# Nanobody variants against a putative quinol monooxygenase from Ilumatobacter

Target: MSKVSVIAKITANEGQRSDMIAAMGTMMEHVEANEPDTLKYILMEDGQDDDVVWMYEEYTDDEAFQAHGTSDTMKELGAALRPYAAGRPQVIVCNPVRGKGL

Starting nanobody (both chains numbered sequentially): EVQLLESGGGLVQAGDSLRLSCAASGRSISTFAMGWFRQAPGKEREFVAAISAKGGTTYYADSVKGRFTISRDNAKNTVYLQMNSLKPEDTAIYYCAAGRLYDLYLDDLGPNAEYWGQGTQVTVSS

Predicted starting complex, target first:
Amino acid sequence: MSKVSVIAKITANEGQRSDMIAAMGTMMEHVEANEPDTLKYILMEDGQDDDVVWMYEEYTDDEAFQAHGTSDTMKELGAALRPYAAGRPQVIVCNPVRGKGL
Amino acid sequence: EVQLLESGGGLVQAGDSLRLSCAASGRSISTFAMGWFRQAPGKEREFVAAISAKGGTTYYADSVKGRFTISRDNAKNTVYLQMNSLKPEDTAIYYCAAGRLYDLYLDDLGPNAEYWGQGTQVTVSS
């Protein structure tokens, strides 16, 4: 049972990145308050592309990853982001091997 | 560490049915989304169907909706594709795939598949 890391790229419609970030606020609060097995859930702005947001996520195991992904809050997030997102997120699931902060 | 082995392919006539099986070994697939892809000669591999880890959500390519049904039995570590009303256009090598995905993005299994089977041939003659 190994930790799961996720890297996600979410592209907003032109000029709507800040609106998209605001729409993610409910999930950020939910994870902080309710998901002890979501070890990292970090929202980042791309430094070069003003339309792009990145997520870095870390979970205790596969079950924690699935619990986050099937939550009612995740379904609500999908709907909340739809007006601002220029397409589907690119989501990459990894198994961390070693490193500082692991 | 997941090994996927497809079976159930063969030569059939248009209108016939086939059921493909994908047996997984090495690890339980209960936390993996599972899917089927196909590749006809001279064409790119294309998405056919996907099913969520828990089995509650399915997604199908438009070309197979209403004719194909994906299902899974996590106790048997196996995924199935029931193919009804087969057409010559369904002729392809069919591949099973496994990956970890959010249910919301089940149709992104292709780029996110971590494990692939070797494929089974389905040939549908007129």
């Amino acid at each position: 049972m190994s930790k799961v890391s996720v890297i996600a790229k979410i592209t907003a419609n032109e000029g709507q990145r800040s609106d998209m970030i605001a729409a993610m606020g409910t999930m950020m609060e939910h994870v902080e308050a309710n998901e002890p097995d979501t070890l990292k859930y970090i929202l980042m702005e791309d430094g070069q592309d003003d339309d792009v947001v990145w997520m870095y996520e870390e979970y205790t195991d596969d079950e924690a990853f699935q619990a986050h992904g099937t939550s009612d809050t995740m379904k609500e997030l999908g709907a909340a982001l739809r007006p601002y997102a220029a397409g589907r997120p690119q989501v990459i699931v990894c198994n961390p091997v070693r490193g500082k902060g692991l | 560490e997941v090994q996927l082995l497809e079976s159930g392919g063969g030569l059939v006539q248009a209108g016939d049915s086939l059921r493909l099986s994908c047996a997984a070994s090495g690890r339980s697939i209960s936390t993996f989304a599972m899917g089927w892809f196909r590749q006809a000669p001279g064409k790119e591999r294309e998405f056919v169907a996907a099913i969520s880890a828990k089995g509650g959500t399915t997604y199908y390519a438009d070309s197979v909706k209403g004719r194909f049904t994906i299902s899974r039995d996590n106790a048997k570590n196996t995924v199935y594709l029931q193919m009804n009303s087969l057409k010559p256009e369904d002729t392809a090598i069919y591949y099973c795939a496994a990956g970890r995905l959010y249910d919301l993005y089940l149709d992104d299994l292709g780029p996110n598949a971590e494990y692939w089977g070797q494929g089974t041939q389905v040939t549908v003659s007129s």

All structures and effects here are computed predictions; no binding was measured.

## CDR2 and the middle of CDR3

With the starting nanobody as the template, Ala53Phe/Leu104Asp has much lower predicted affinity. In the template, CDR2's Ala53 rests against target Gln66, and CDR3's Leu104 grazes target Met74 and Gly78. The variant cannot be placed reliably on the target, so there are no new contacts to explain the drop.

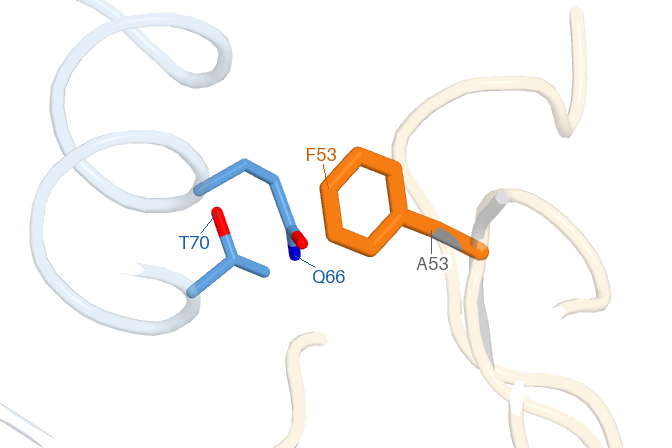
Ala53Phe overlaid on the template's pose near target Gln66 and Thr70, with the old side chain gray, the new one orange and target residues blue. Here and below, any dashes link polar atoms that lie close in one sampled model; only those that persist from model to model count as bonds in the text.

Ala53Arg/Tyr105Ser also lowers predicted affinity sharply. CDR3's Tyr105 lies against target Pro89 and Val91, a nonpolar patch that serine is probably too small to cover. Arginine meanwhile adds bulk and charge beside target Gln66. No convincing pose emerges, and either replacement could be responsible.

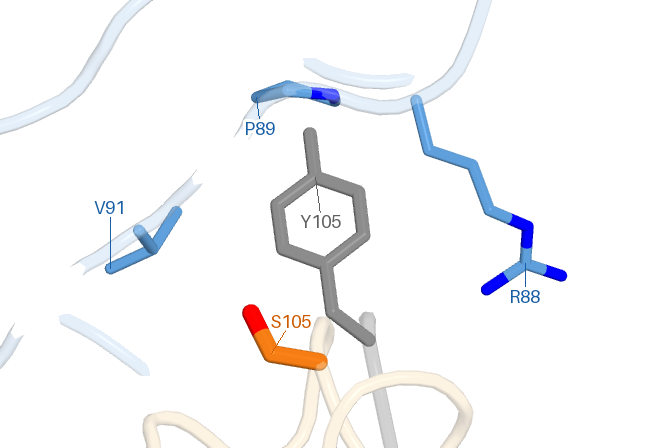
Tyr105Ser overlaid on the template's pose, with target Arg88, Pro89 and Val91.

Leu104Asp/Pro111Glu leaves predicted affinity about unchanged. Asp104 makes a backbone hydrogen bond to target Arg88, while CDR3 position 111 has no lasting contact either way. Binder Leu101 gains a backbone hydrogen bond to target Gln66, and Tyr105 now meets target Arg88. However, binder Tyr102 loses its hydrogen bonds to target Glu57 and Tyr59 and its contact with His68. Gains and losses may cancel, and the template stays.

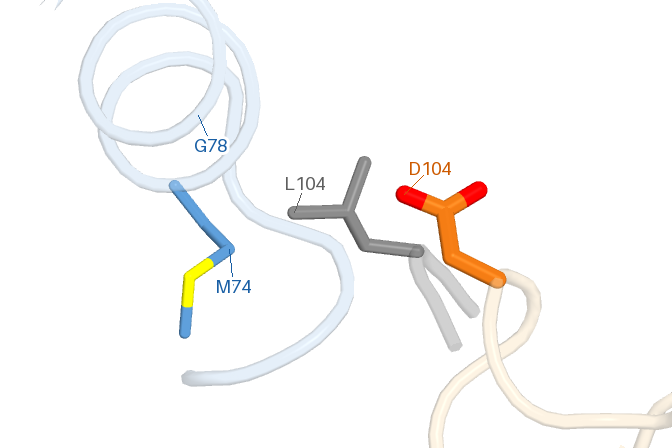
Leu104Asp with target Met74 and Gly78.

For Ser52Gly/Leu104Asp, predicted affinity is far lower. CDR2's Ser52 has no persistent target contact, and the variant's placement is too uncertain to interpret. Since Asp104 was just tolerated, a looser CDR2 caused by glycine is one possibility, but Asp104 also appeared in the first variant's drop.

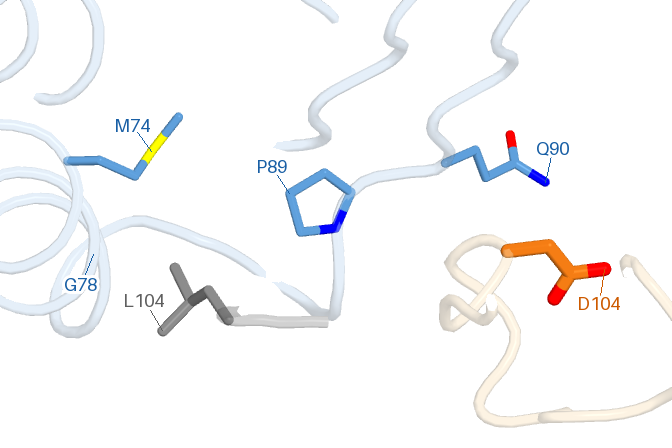
Leu104Asp overlaid on the template's pose, with target Met74, Gly78, Pro89 and Gln90.

Asp103Gly/Ala113Val gives much lower predicted affinity. Both positions are in CDR3: Asp103 only brushes target Gln66, Gly69 and Thr70, and Ala113 makes no regular contact. Those contacts explain little, and the variant has no dependable pose. Glycine might unsettle the loop that presents binder Tyr102.

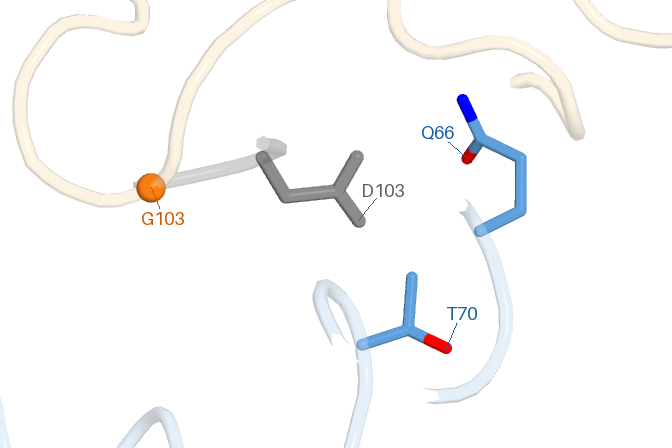
Asp103Gly overlaid on the template's pose, with target Gln66 and Thr70.

## The target helix around Asp62 and Gln66

Ala53Phe/Asn112Tyr raises predicted affinity and becomes the template. Where alanine reached only target Gln66, the phenylalanine ring also covers Thr70, plausibly burying more of the helix surface. In CDR3, Tyr112 skims target Gln90, Val91 and Ile92, whereas asparagine skimmed only Val91. Binder Tyr105 gains contact with target Arg88, while Tyr102 loses target Glu57 and His68. Phe53 also featured in the first variant, so its value seems to depend on its partners.

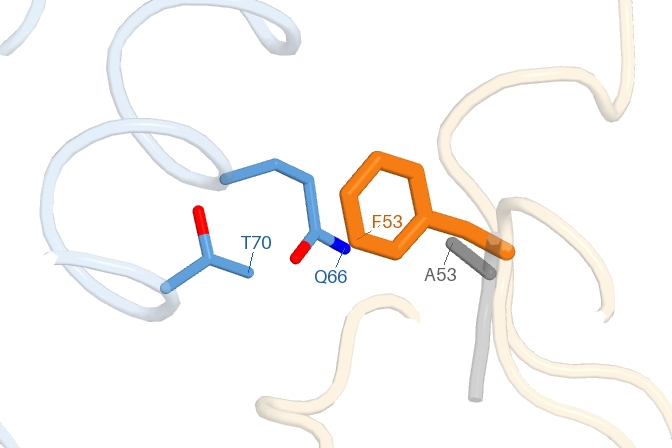
Ala53Phe with target Gln66 and Thr70.

Predicted affinity is lower with Thr31Ser/Ala113Val. CDR1's Thr31 hydrogen-bonds to target Asp62 and sits against Asp62, Glu63 and Gln66. Serine, a methyl group smaller, keeps only the Asp62 packing and a backbone hydrogen bond to Gln66. Val113 stays out of steady contact. Binder Tyr102 and Tyr112 gain some interactions, so the contacts give no clear account of the decline.

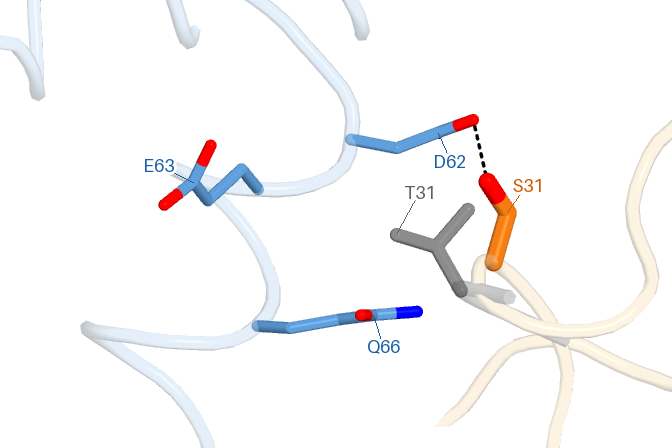
Thr31Ser with target Asp62, Glu63 and Gln66.

Thr31Ser/Arg100Tyr takes predicted affinity far below the template's. CDR3's Arg100 forms a salt bridge with target Asp62, lies against Val93 and hydrogen-bonds to Asn95. Tyrosine cannot supply that positive charge, which may be why no reliable complex is predicted, although Ser31 could contribute.

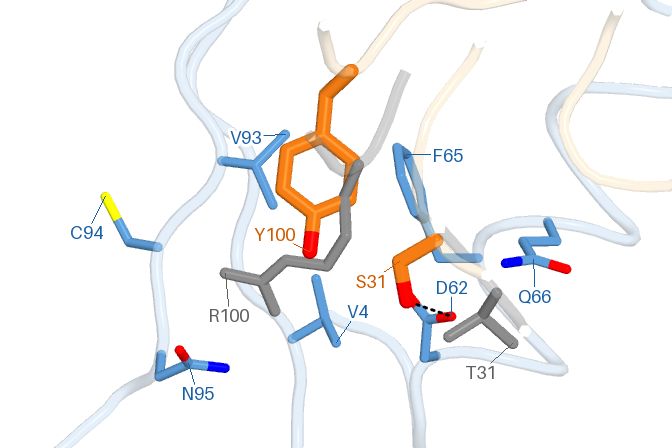
Thr31Ser/Arg100Tyr with nearby target residues, including Asp62, Gln66, Val93 and Asn95.

A large fall in predicted affinity follows Leu101Pro/Tyr102Leu. Leu101 only grazes target Phe65 and Gln66, but Tyr102 nestles against Phe65, Gly69 and Met74. Leucine lacks the flat ring and hydroxyl, and proline restricts the neighboring backbone and removes its NH donor. Either could disrupt CDR3, and the pose is too uncertain to tell.

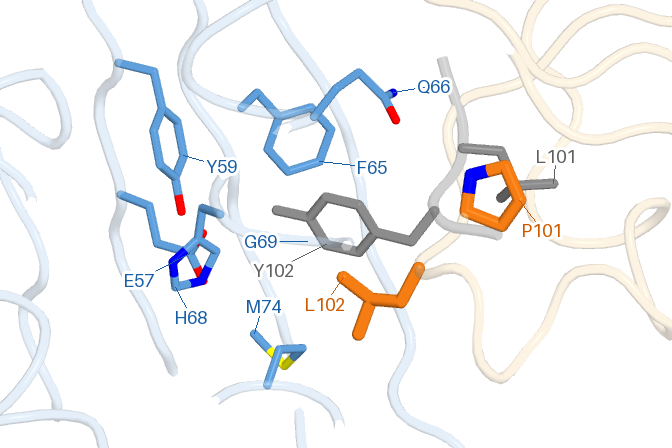
Leu101Pro/Tyr102Leu with nearby target residues, including Phe65, Gln66, Gly69 and Met74.

## The target's Arg88 loop and the neighboring helix

Phe53Ala/Leu104Asp has roughly the template's predicted affinity and is not kept. Alanine gives up target Thr70 and retains only slight contact with Gln66. Asp104 turns leucine's glancing contact with target Arg88 into a backbone hydrogen bond, and binder Tyr105 gains a hydrogen bond to the target Pro89 backbone. A better hold on the loop may offset the lost helix packing.

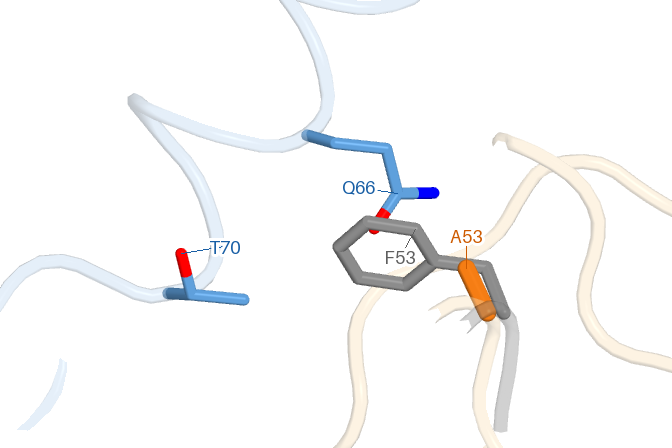
Phe53Ala with target Gln66 and Thr70.

Little changes in predicted affinity with Leu104Ile/Tyr105Met, so the template stands. Ile104 also makes the backbone hydrogen bond to target Arg88, showing that this bond needs no acidic side chain. Met105 keeps target Val91 but loses Arg88 and Pro89, while binder Tyr102 regains target His68. A sizeable nonpolar side chain appears adequate at 105 in this pairing.

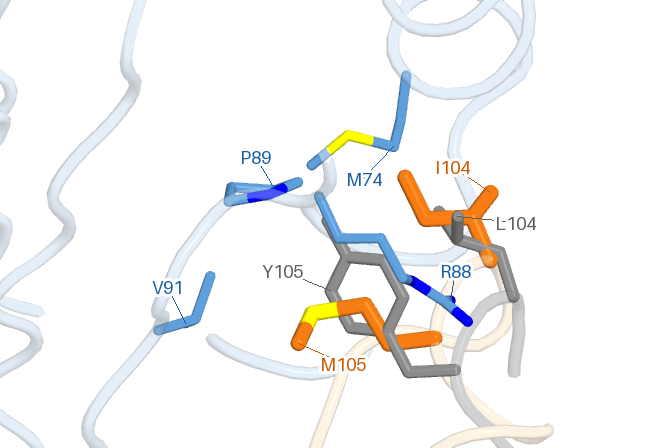
Leu104Ile/Tyr105Met with target Met74, Arg88, Pro89 and Val91.

Arg27His/Leu101Asn lowers predicted affinity. CDR1's Arg27 forms a second salt bridge with target Asp62, and histidine, shorter and mostly neutral, makes no lasting contact. Asn101 remains marginal, brushing target Phe65, Gln66 and Val91. Binder Thr31, Phe53 and Tyr105 lose some packing, while Tyr102 and Asp103 gain contacts. The missing salt bridge is a likely cause, though it is not tested alone.

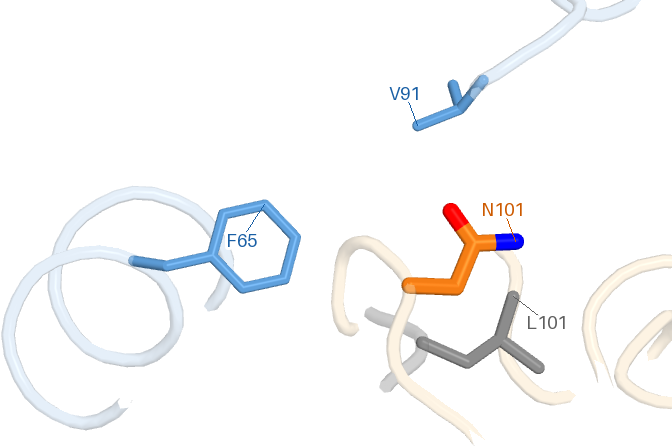
Leu101Asn with target Phe65 and Val91.

With Thr31Ser/Leu104Asp, predicted affinity is higher, and this becomes the template. Ser31 again makes fewer contacts than threonine, keeping its packing on target Asp62 and backbone bond to Gln66. Asp104 gains the backbone hydrogen bond to target Arg88, binder Leu101 gains one to Gln66, and Tyr105 bonds to the target Pro89 backbone. With Phe53 retained, these bonds may seat CDR3 better. Both replacements have appeared in poorer variants, so the credit goes to the combination.

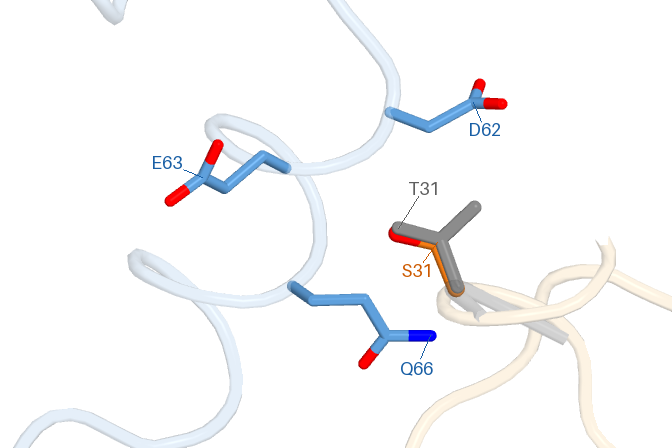
Thr31Ser with target Asp62, Glu63 and Gln66.

Tyr102Ser/Asp104Thr cuts predicted affinity steeply. Tyr102 hydrogen-bonds to the target Phe65 backbone and lies against Phe65 and Gly69, but serine reaches only Gly69. Thr104 loses the backbone bond to target Arg88. Binder Phe53 loses target Thr70, and Tyr105 its bond to Pro89. A new salt bridge from binder Asp108 to target Arg88 apparently cannot make up for all this.

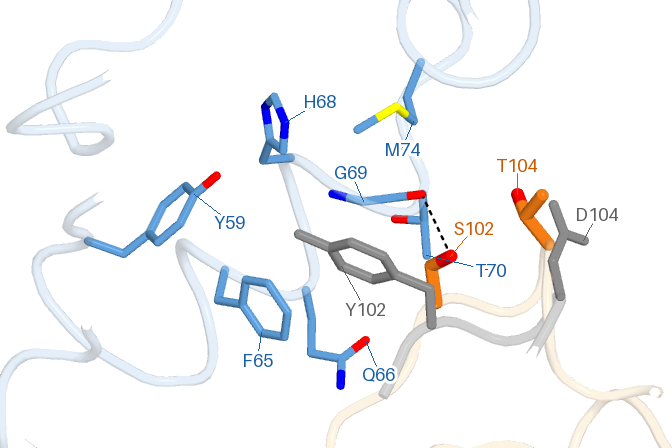
Tyr102Ser/Asp104Thr with nearby target residues, including Phe65, Gly69 and Met74.

## Helix contacts and the flanks of CDR3

Phe53Gln/Leu101Val comes out with much lower predicted affinity. Glutamine still meets target Gln66 but leaves Thr70, and Val101 keeps the backbone hydrogen bond to Gln66. Binder Ser31 trades its backbone bond to target Gln66 for a hydrogen bond to Asp62. Losing the ring may matter, but alanine at 53 was tolerated alongside Asp104, so these contacts do not fully explain the drop.

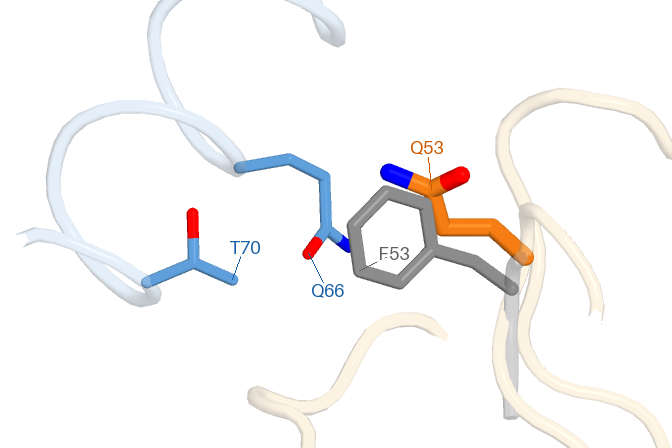
Phe53Gln with target Gln66 and Thr70.

Predicted affinity is far lower for Arg27His/Glu114Phe. Histidine again replaces an arginine paired with target Asp62, and phenylalanine replaces a CDR3 glutamate that lightly contacts target Asn95. No trustworthy pose results. The outcome fits a need for positive charge at 27, though Phe114 may add its own cost.

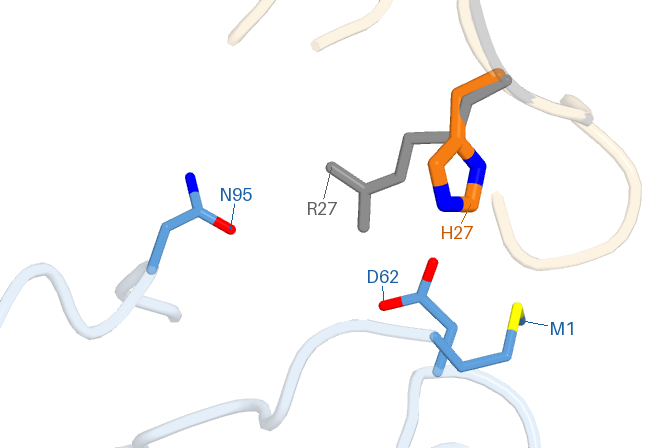
Arg27His overlaid on the template's pose, with target Met1, Asp62 and Asn95.

Arg100Lys/Tyr102Val likewise has much lower predicted affinity. Lysine keeps the charge but lacks arginine's broad guanidinium group for engaging target Asp62 and Asn95. Valine lacks the ring and hydroxyl that tyrosine brings to target Phe65. With two central residues changed and no reliable placement, their effects cannot be separated.

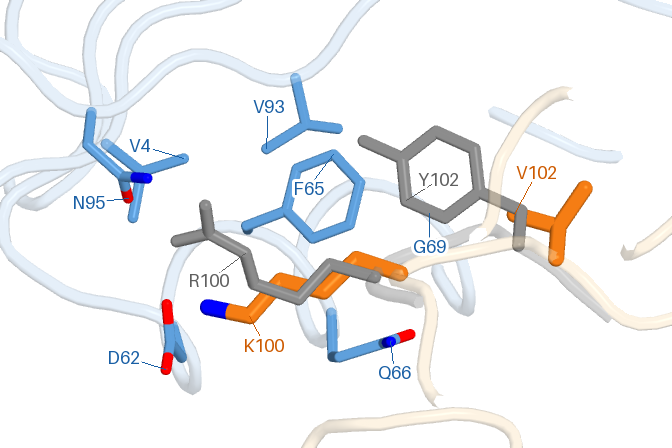
Arg100Lys/Tyr102Val overlaid on the template's pose, with target residues including Asp62, Phe65, Gly69 and Asn95.

Gly99Ala/Ala113Val yields higher predicted affinity and is the new template. Neither CDR3 position touches the target consistently, before or after, so contacts do not explain the gain. Alanine restricts the backbone more than glycine and might steady the loop next to binder Arg100. Val113 accompanied two earlier declines, so it is no general improvement.

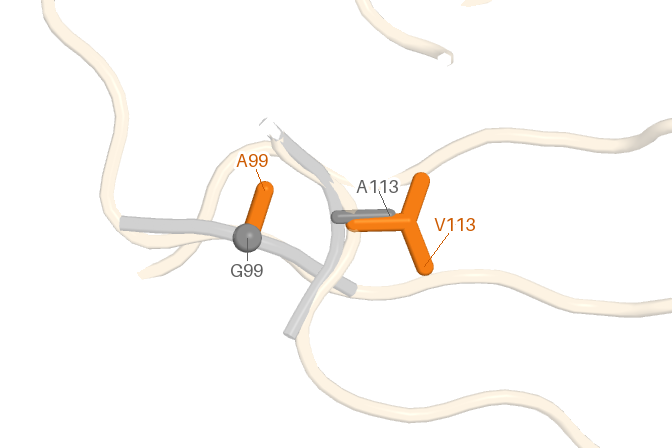
Gly99Ala/Ala113Val, with no target residue close enough to draw.

Phe53Ala/Ala99Gly brings predicted affinity down a long way. It removes the ring lying on target Gln66 and Thr70 and restores the flexible glycine, while keeping Val113. The variant has no convincing pose. Helix packing, loop stiffness or both may be involved.

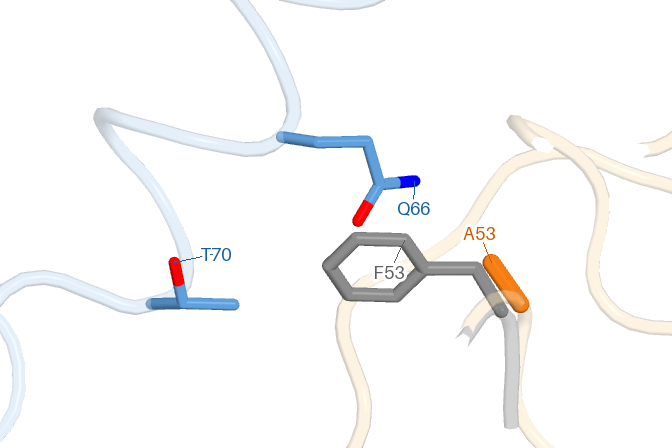
Phe53Ala with target Gln66 and Thr70.

## What the predictions favor at this interface

The best design carries Thr31Ser/Ala53Phe/Gly99Ala/Leu104Asp/Asn112Tyr/Ala113Val. Its predicted affinity is much higher than the starting nanobody's, and its modelled interface is moderately confident.

Final nanobody: EVQLLESGGGLVQAGDSLRLSCAASGRSISSFAMGWFRQAPGKEREFVAAISFKGGTTYYADSVKGRFTISRDNAKNTVYLQMNSLKPEDTAIYYCAAARLYDDYLDDLGPYVEYWGQGTQVTVSS

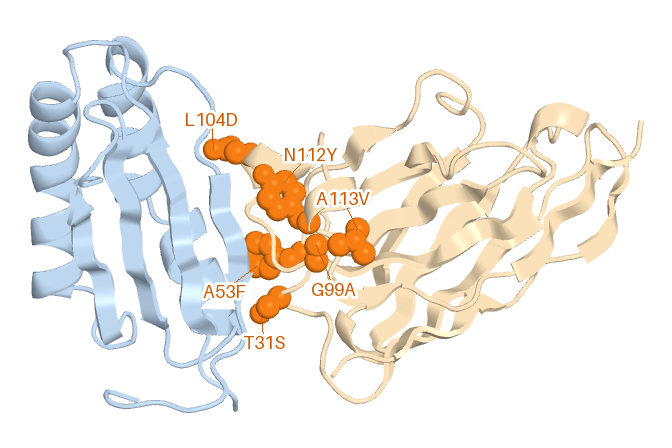
The final complex, with the target pale blue, the nanobody pale orange and side chains that differ from the start as orange spheres.

Every variant combines two replacements, so preferences at single positions are inferences. On the target helix, the predictions favor binder arginines at 27 and 100, both paired with Asp62, and tyrosine at 102 against Phe65 and Gly69. Every variant replacing one of these three has lower predicted affinity. Phenylalanine at binder position 53 covers target Gln66 and Thr70, while the backbones of binder residues 31 and 101 hydrogen-bond to Gln66.

At the target's Arg88 loop, the favored arrangement is a backbone hydrogen bond from binder position 104 and a large side chain at 105, either tyrosine or, alongside Ile104, methionine. Binder Asp107 adds a salt bridge to target Arg88 but is never varied. Away from direct contact, the predictions favor binder Ala99 with Val113.

Avoid removing the two arginines, shrinking Tyr102, or introducing glycine or proline in and around the contacting loops. Recheck each replacement in its new background, since Ser31, Phe53, Asp104 and Val113 all appear in variants with both higher and lower predicted affinity.